# Designing a minibinder for a bacterial CMP/dCMP-type deaminase domain-containing protein

Target sequence: MDRRNNCDCDKSGAPAILKKPRAGRLSWDETFMNLAILVSKRTACRFVEAGAVYVDSNKRIISLGYNGPTEGDYHCIDVGCAKVDGDPKTGALKRCRGAHAEINGIINAQNTCRLRGSTLYTVTFPCYDCMKALNNAGVKEIVYYEEYERIKAGGTGLEKENEARELAEKRNIAIKKYSGQVVIDVDFKK

Starting binder sequence: SGRNEEEESLIDVIQAILEILIDFSGMDDDDIRQLREMLAQVDDMDMDDAIDQFIRIAEILLERMADDEDNRNNRLVLRILLEYLRSLKQ

The predicted pose of the binder on its target:
């Protein structure tokens, strides 16, 4: 039996009465997607700004993450981007030093029991490796924003996105594209 | 209010985020009520005054919300929001 189903992290023993945090103007999706975009502004990544917010069924924020260098590493603004600038001696492009927003958000929860049944709001559609982590964390719904123009030229990007979608379907993880208003200005610097 | 559509949309998003943070702050009912009243006043403000009020509310939240593990992520949201709001004043 999977002992993770017997998690003792129910600090939310309070009644699950849903509060309405908004003054009647925005949906939950609009609120949390714009929050994920705001979170993405913290990234030092010169390639893409990505942000993730995990929300429980009571609309409480569980955790957040943005893409960036691993803890203790130098910021890409200070030392250059491995994917763009390459190795200074060889010119070879290197693996990105940063961790994905979705993974950082899982780590920032510190206790993954709260992630079971949660909704992820994420700026960029999760890659296959992130989708595997989201499945293992018990996330039930993913709402994503990802601009089509940024990925439509990448053939391998589309194939990897299809693999992630297939995994989510097989695991009954709902996927929804956010098509509402984005009001937080996200500047993709080059 | 004489705000344009973009300003209204931004104010609505920030207002909704602050409502969430107030509602889940764990503060007593009087503090929550005070912050909700301050937030409601934004409806009658121009953009510059609305941003100033959002900054005041976020600062009160950071001061009075317990600095513990249960609030760690909400406090991080507040710090990120404050940084953004202050950047709008420059």
């Amino acid at each position: 039996m999977d002992r993770r189903n017997n998690c003792d992290c129910d600090k939310s023993g309070a009644p699950a009465i849903l509060k309405k945090p908004r003054a009647g103007r925005l949906s939950w999706d609009e609120t949390f997607m714009n929050l994920a975009i705001l979170v993405s502004k913290r990234t030092a990544c010169r390639f893409v700004e990505a942000g993730a917010v995990y929300v429980d069924s009571n609309k409480r924020i569980i955790s957040l993450g943005y893409n960036g260098p691993t803890e203790g590493d130098y910021h890409c603004i200070d030392v250059g981007c491995a994917k763009v600038d390459g190795d200074p001696k060889t010119g070879a492009l290197k693996r990105c030093r940063g961790a994905h927003a979705e993974i950082n958000g899982i780590i920032n929860a510190q206790n993954t029991c709260r992630l079971r049944g949660s909704t992820l709001y994420t700026v960029t559609f999760p890659c296959y490796d992130c989708m595997k982590a989201l499945n293992n964390a018990g996330v039930k719904e993913i709402v994503y924003y990802e601009e089509y123009e940024r990925i439509k030229a990448g053939g391998t990007g589309l194939e990897k996105e299809n693999e992630a979608r297939e995994l989510a379907e097989k695991r009954n993880i709902a996927i929804k594209k956010y098509s509402g208003q984005v009001v937080i200005d996200v500047d993709f610097k080059k | 209010s004489g705000r344009n559509e973009e300003e209204e949309s931004l104010i609505d998003v920030i207002q909704a985020i602050l409502e969430i943070l107030i509602d889940f702050s764990g503060m007593d009912d009087d503090d929550i009520r005070q912050l909700r009243e301050m937030l409601a006043q934004v409806d009658d403000m121009d953009m510059d005054d609305a941003i100033d009020q959002f900054i005041r509310i976020a600062e009160i939240l950071l001061e009075r919300m317990a600095d513990d593990e249960d609030n760690r992520n909400n406090r991080l949201v507040l710090r990120i929001l404050l940084e953004y709001l202050r950047s709008l004043k420059q």

None of these binders was made or tested; all structures and binding effects are computed predictions.

## Helix 1 and its partners

Problem: How does the starting design respond to V13I+I20T+D70Y?

Solution: Predicted affinity falls sharply, and the variant is dropped. Originally, binder Val13 rests against target Leu26, Asn34 and Val183, binder Ile20 meets target Phe32 and Ile61, and binder Asp70 has no stable partner. The variant cannot be placed reliably. Crowding at position 13 or a polar threonine on a nonpolar patch could be responsible, but no replacement is isolated.

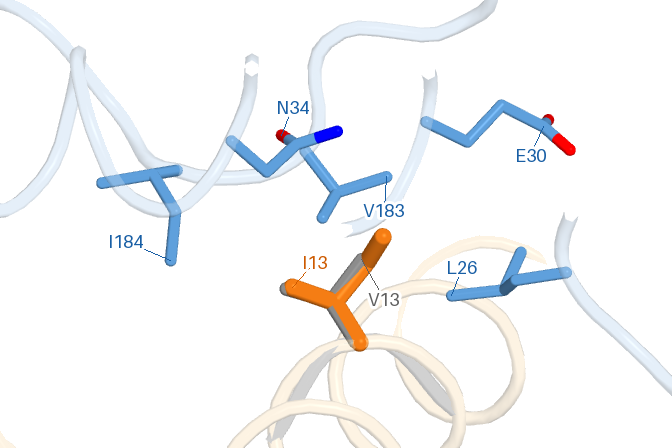
V13I overlaid on the earlier pose near target Leu26, Asn34 and Val183, with the old side chain gray, the new one orange and target residues blue. These views use one predicted model apiece and draw its polar contacts as dashes; the text counts only contacts that most of the models share.

Problem: What does S9R alone do to the starting design?

Solution: Predicted affinity rises, and this variant becomes the working design. Binder Ser9 hydrogen-bonds to target Gln181 and touches Val183. Arginine keeps both interactions, adds packing against target Leu26 and Gln181, and forms a salt bridge with Glu30. Its length and positive charge probably help by reaching partners that serine cannot.

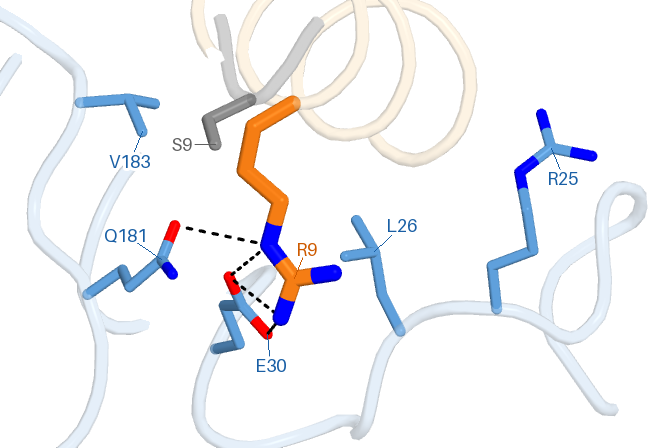
S9R with target Leu26, Glu30, Gln181 and Val183.

Problem: How does R9Y+I17M+F24E compare with the working design?

Solution: There is a large fall in predicted affinity, so the variant is discarded. No dependable bound arrangement emerges. Tyrosine cannot reproduce binder Arg9's salt bridge, methionine reshapes the side chain facing target Leu35, and glutamate replaces a ring lying against target Lys59 and Arg60. Their separate costs are unknown.

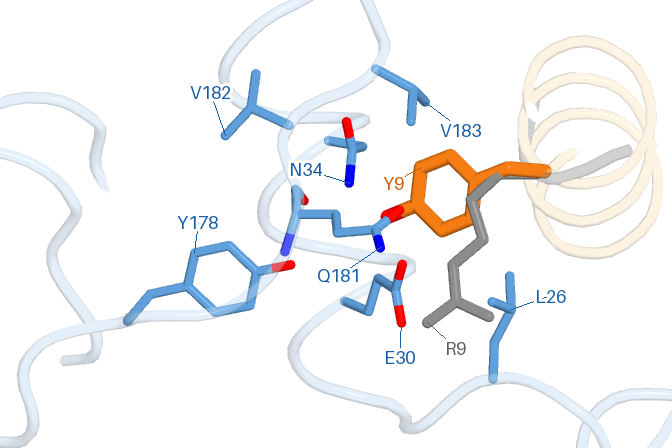
R9Y overlaid on the earlier pose near target Glu30, Asn34 and Gln181.

Problem: What happens with R9Y+N71D+L81I?

Solution: Predicted affinity falls, and the working design stands. Binder Tyr9 hydrogen-bonds to target Asn34 and the Gln181 backbone but lacks the bridge to Glu30. On helix 4, binder Ile81 only grazes target Leu38, where leucine sat closely, and position 71 remains without a partner. Binder Ile20 also loses target Ile61, and binder Arg72 its bond to target Asn108. Lost charge pairing and looser packing may both contribute.

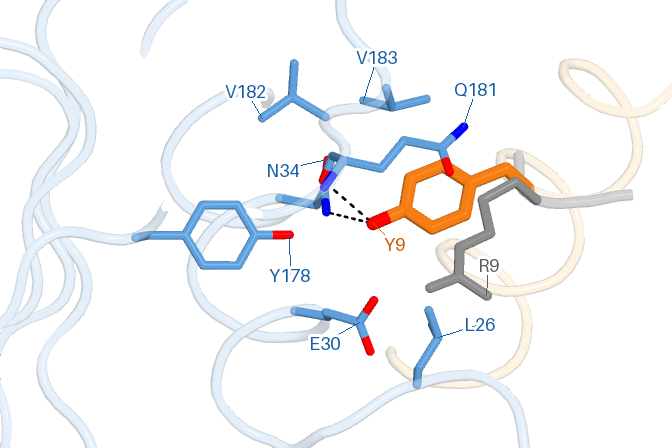
R9Y with target Leu26, Glu30, Asn34 and Gln181.

## Helix 4 and the surface around target Arg42

Problem: What is the effect of I80M?

Solution: Predicted affinity is about unchanged, so binder Ile80 stays. Isoleucine contacts target Leu38 and Arg42, and the longer methionine also reaches Val39 and Tyr66. Meanwhile, binder Ile20 and Asn73 give up some contacts, which may offset the extra reach.

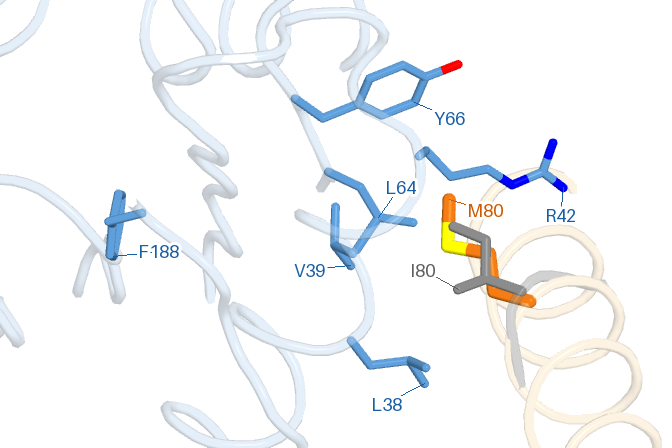
I80M with target Leu38, Val39, Arg42 and Tyr66.

Problem: What follows from shortening an acidic side chain with E83D?

Solution: Predicted affinity holds level, and binder Glu83 is retained. Either acid forms a salt bridge with target Arg42, suggesting some freedom in length. Aspartate no longer touches target Phe188, but binder Glu7 and Met47 now do.

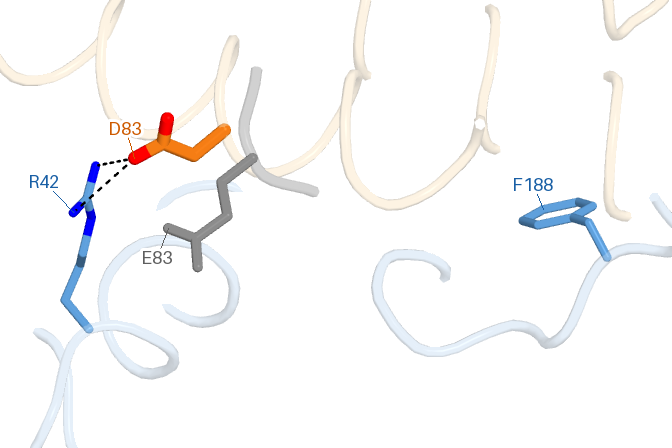
E83D with target Arg42 and Phe188.

Problem: How does I17S+R72Y+E83F fare?

Solution: Predicted affinity falls steeply, and none of these replacements is kept. In the working design, binder Ile17 meets target Leu35, binder Arg72 bonds to the target Asn108 backbone, and binder Glu83 pairs with target Arg42. The variant has no trustworthy pose to compare. A small polar serine plausibly suits leucine poorly, though the two new rings could also matter.

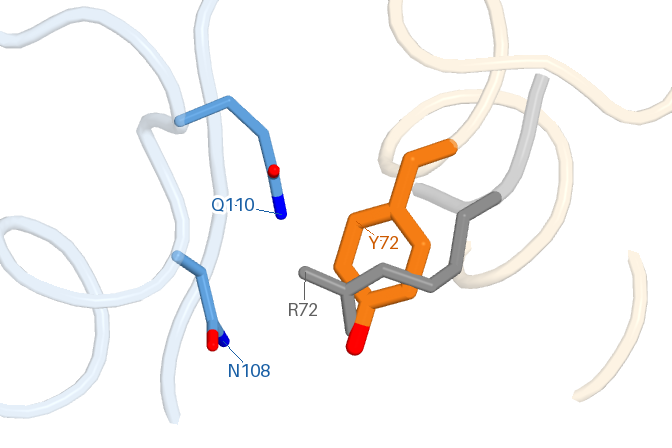
R72Y with target Asn108 and Gln110.

Problem: What follows from lengthening an acidic side chain with D70E?

Solution: Predicted affinity barely moves, and binder Asp70 remains. Neither acid makes a lasting target contact from this helix 4 position, which probably explains the indifference.

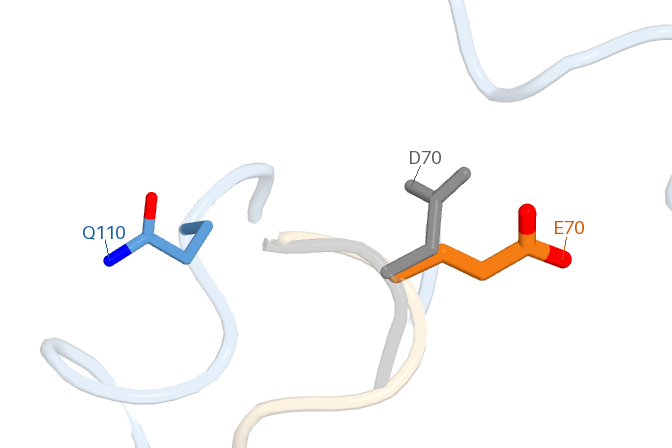
D70E with target Gln110.

Problem: What does L10P+D70E+E83K do?

Solution: Predicted affinity falls a long way, and the variant is set aside. Binder Pro10 still touches target Val183, as leucine did, but proline tends to disrupt helices, and neighboring Arg9 loses its hold on target Gln181. Binder Lys83 forfeits the salt bridge and brings positive charge near target Arg42. Either change could outweigh the new bridge between binder Glu70 and target Arg60.

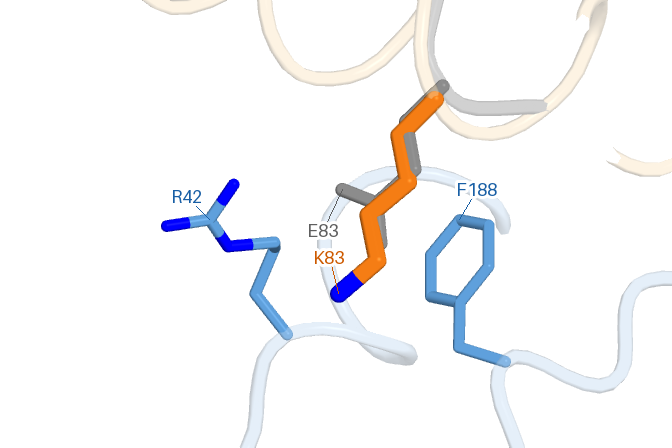
E83K with target Arg42 and Phe188.

## Helix 2 and the ends of helix 4

Problem: How does the design respond to L39I in helix 2?

Solution: Predicted affinity stays much the same, so binder Leu39 is kept. Neither isomer engages the target steadily. Binder Arg9 slips away from target Leu26 at no evident cost.

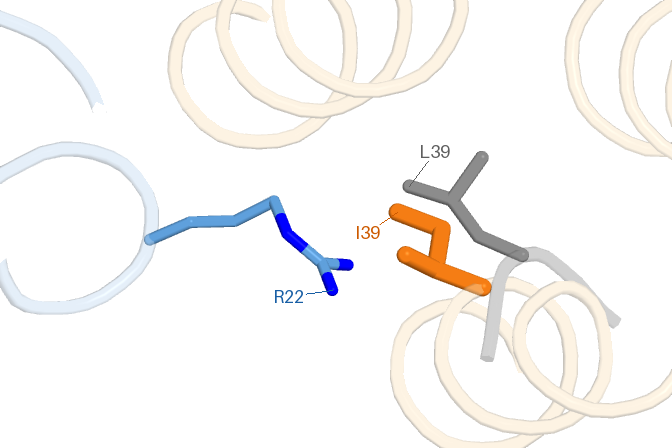
L39I with target Arg22.

Problem: What comes of R36Y+E83V+Y84F?

Solution: There is little change in predicted affinity, and the variant is not adopted. Binder Tyr36 removes a positive charge near target Lys19 without making a contact of its own. Binder Val83 touches target Arg42 without a salt bridge, while binder Phe84 keeps target Leu38, Ile184 and Val186 but loses Phe188. Relief of repulsion may balance the losses; in this combination, at least, the bridge is dispensable.

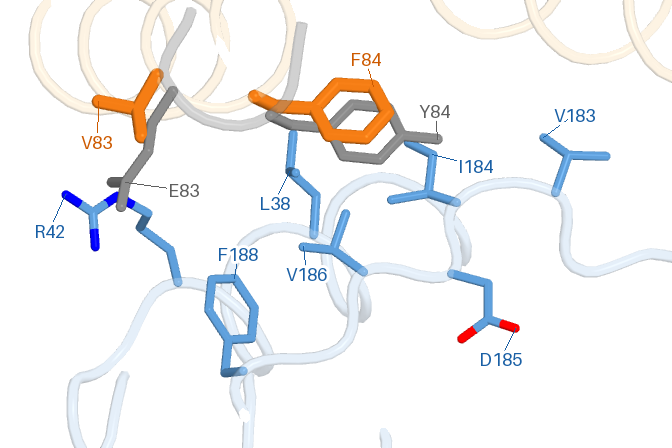
Y84F and E83V with target Leu38, Arg42, Ile184 and Val186.

Problem: What is the result of N73T+R79E+S87K?

Solution: Predicted affinity rises, and all three replacements join S9R in the working design. Like asparagine, binder Thr73 bonds to the target Ile62 backbone and touches Ser63. It gives up a bond to target Asn108 but nestles against Ile61 and Ile62, which may suit its methyl group. Binder Arg72 gains a bond to target Gln110, while binder Leu81 loses target Leu38. Binder Glu79 and Lys87 have no steady partners, so threonine is the most visible explanation, though it is not isolated.

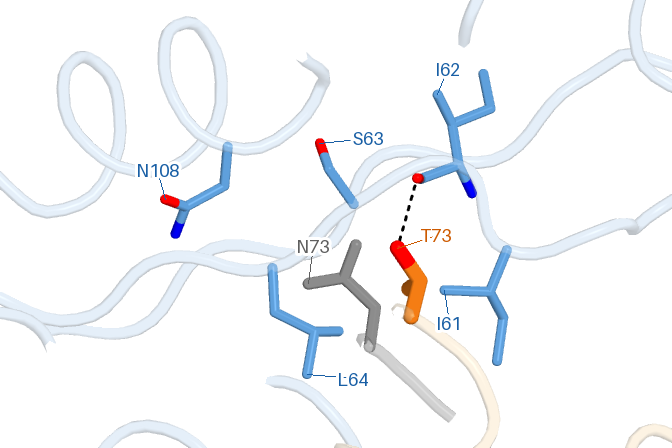
N73T with target Ile61, Ile62, Ser63 and Asn108.

## The rim of the interface

Problem: How does E6S+R9S+F24Q compare with the new working design?

Solution: Predicted affinity is essentially unchanged, and nothing is carried forward. Binder Ser9 loses target Glu30 and Leu26, and binder Ser6 just brushes target Val186. Binder Gln24 stays against target Arg60 and exchanges packing on Lys59 for a bond to its backbone. That bond, or added packing by binder Ile80 and Leu81, may compensate for losing arginine.

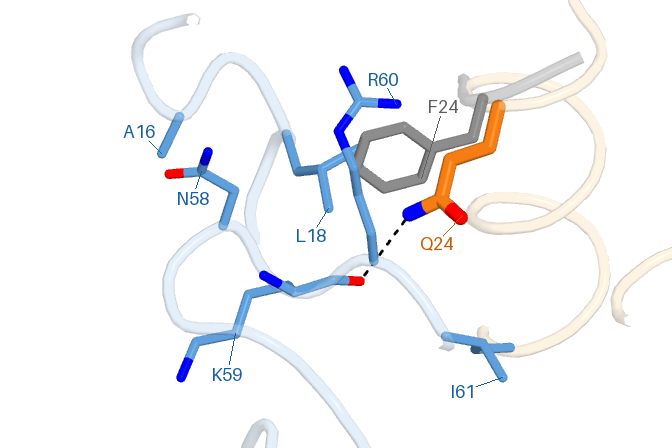
F24Q with target Asn58, Lys59, Arg60 and Ile61.

Problem: What happens with R9V+D23H+E79M?

Solution: Predicted affinity remains similar, leaving the working design in place. Of arginine's target partners, binder Val9 keeps only Val183. Binder His23 reaches target Ala14, Pro15 and Ile17, where aspartate had no steady contact, and binder Met79 stays unengaged. Gains at one end of helix 1 may cancel losses at the other.

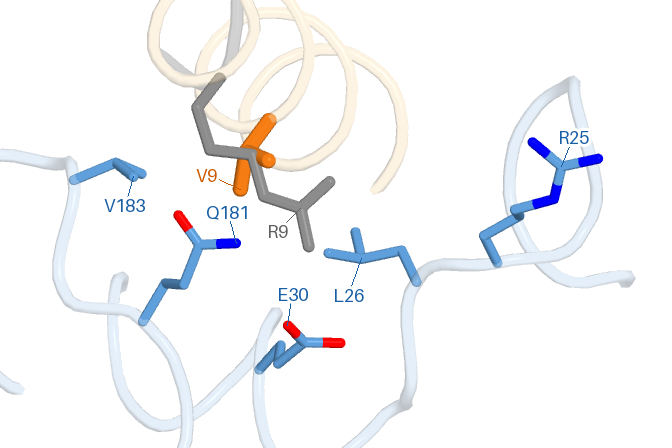
R9V with target Leu26, Glu30, Gln181 and Val183.

Problem: How does E6Y+R72E+E79R fare?

Solution: Predicted affinity neither rises nor falls appreciably, so the variant is left behind. Binder Glu72 still hydrogen-bonds to target Gln110, whose amide can partner either charge, but loses the Asn108 backbone. Binder Tyr6 newly touches target Val183 and bonds to its backbone, perhaps making up the difference. Binder Arg79 finds no partner.

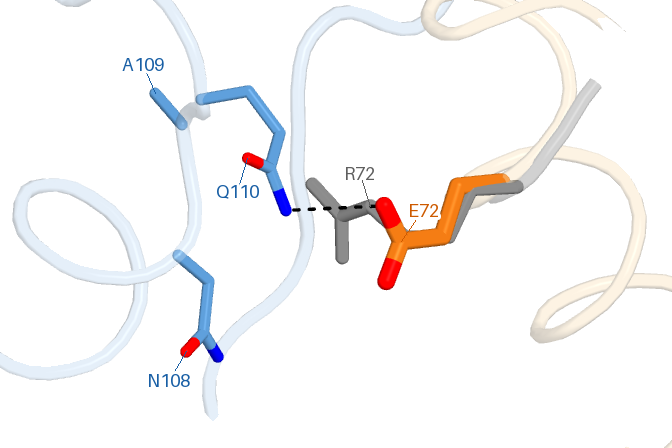
R72E with target Asn108, Ala109 and Gln110.

Problem: What does E6L do by itself?

Solution: Predicted affinity holds steady, and binder Glu6 stays. Glutamate has no stable contact, whereas leucine settles against target Phe188, along with binder Glu7 and Leu10. Binder Tyr84 trades packing on target Val186 for a backbone bond to Ile184. The contacts do not explain why the added packing brings no benefit.

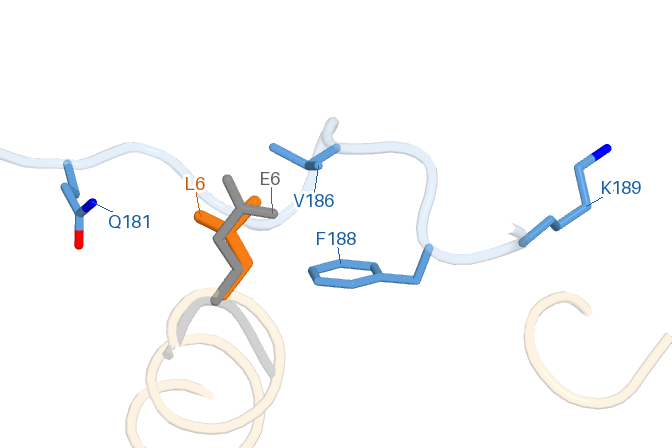
E6L with target Val186, Phe188 and Lys189.

## The nonpolar faces of helices 1 and 4

Problem: What is the effect of L10F+V77A+Y84R?

Solution: Predicted affinity comes out about even, and the working design is retained. Binder Phe10 extends beyond target Val183 to Ile184 and Phe188. Binder Ala77 loses target Ile61 and scarcely reaches Leu64. Binder Arg84 keeps target Leu38 and bonds to the backbones of Ile184 and Val186, residues that tyrosine packed against. These gains and losses plausibly balance.

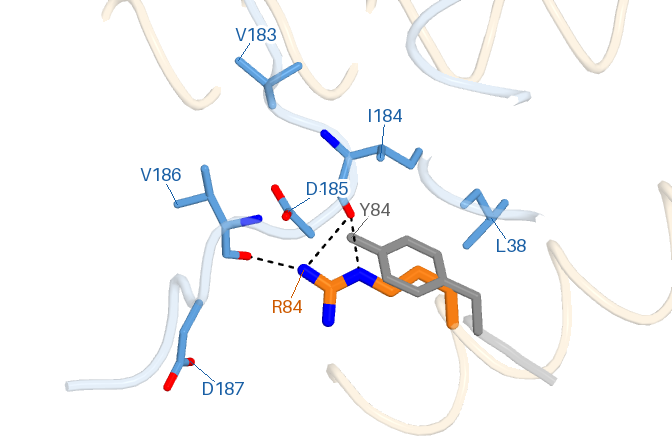
Y84R with target Leu38, Ile184, Asp185 and Val186.

Problem: What comes of I17M+I20V+D23N?

Solution: No clear shift in predicted affinity appears, and the variant is not kept. Binder Met17 retains target Leu35 and adds Asn34. Binder Val20 holds target Phe32 while exchanging Trp28 for Leu18 and Ile61, and binder Asn23 also meets target Leu18. Positions 17 and 20 seem to accept different shapes when both remain nonpolar.

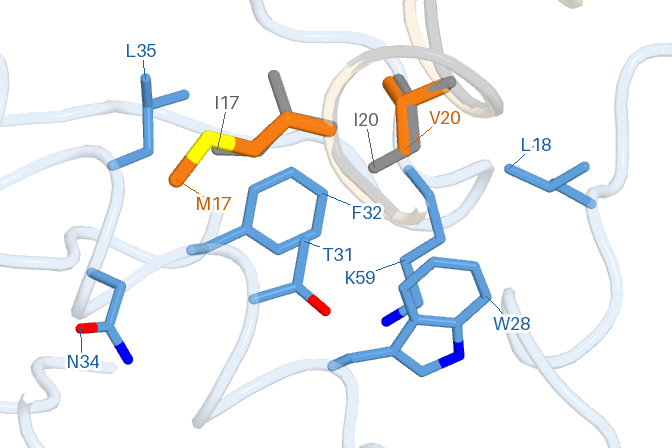
I20V and I17M with target Leu18, Trp28, Phe32 and Leu35.

## The whole interface

The best design overall carries S9R+N73T+R79E+S87K, with a confidently modelled interface and predicted affinity far above that of the start.

Final binder sequence: SGRNEEEERLIDVIQAILEILIDFSGMDDDDIRQLREMLAQVDDMDMDDAIDQFIRIAEILLERMADDEDNRTNRLVLEILLEYLRKLKQ

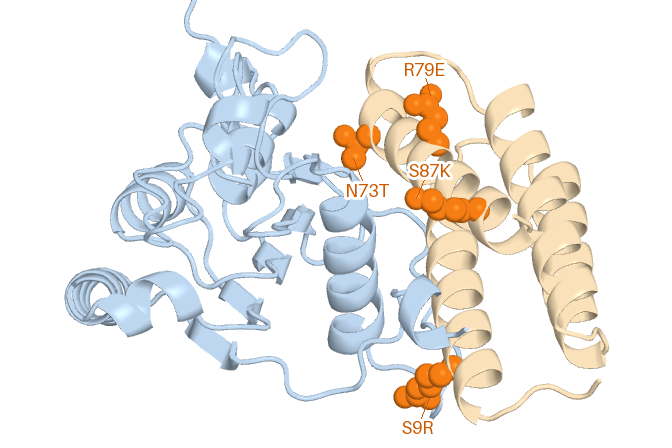
The final complex, with the target pale blue, the binder pale orange and side chains that differ from the start as orange spheres.

The predictions favor a binder that presents nonpolar faces on two helices. On helix 1, Leu10, Val13, Ala16, Ile17 and Ile20 cover the target surface around Leu26, Phe32, Leu35 and Val183. On helix 4, Leu76, Val77, Ile80 and Tyr84 meet target Leu64, Leu38 and Ile184. Methionine is tolerated at position 80, and position 84 accepts phenylalanine or arginine in combination with other replacements.

Around these faces, the predictions favor binder Arg9 reaching target Glu30, the only gain traced to a single replacement, and a set that includes the compact, hydrogen-bonding Thr73 beside target Ile61 and Ile62. Either acid at binder position 83 suits target Arg42, while binder position 24 can offer a ring or, in the combination tried, a neutral amide.

They disfavor combinations that put small polar residues at binder position 17 or 20, proline at 10 with lysine at 83, or tyrosine at 9, with or without glutamate at 24, although none of these is assessed alone. Extra contacts by themselves often leave predicted affinity where it was.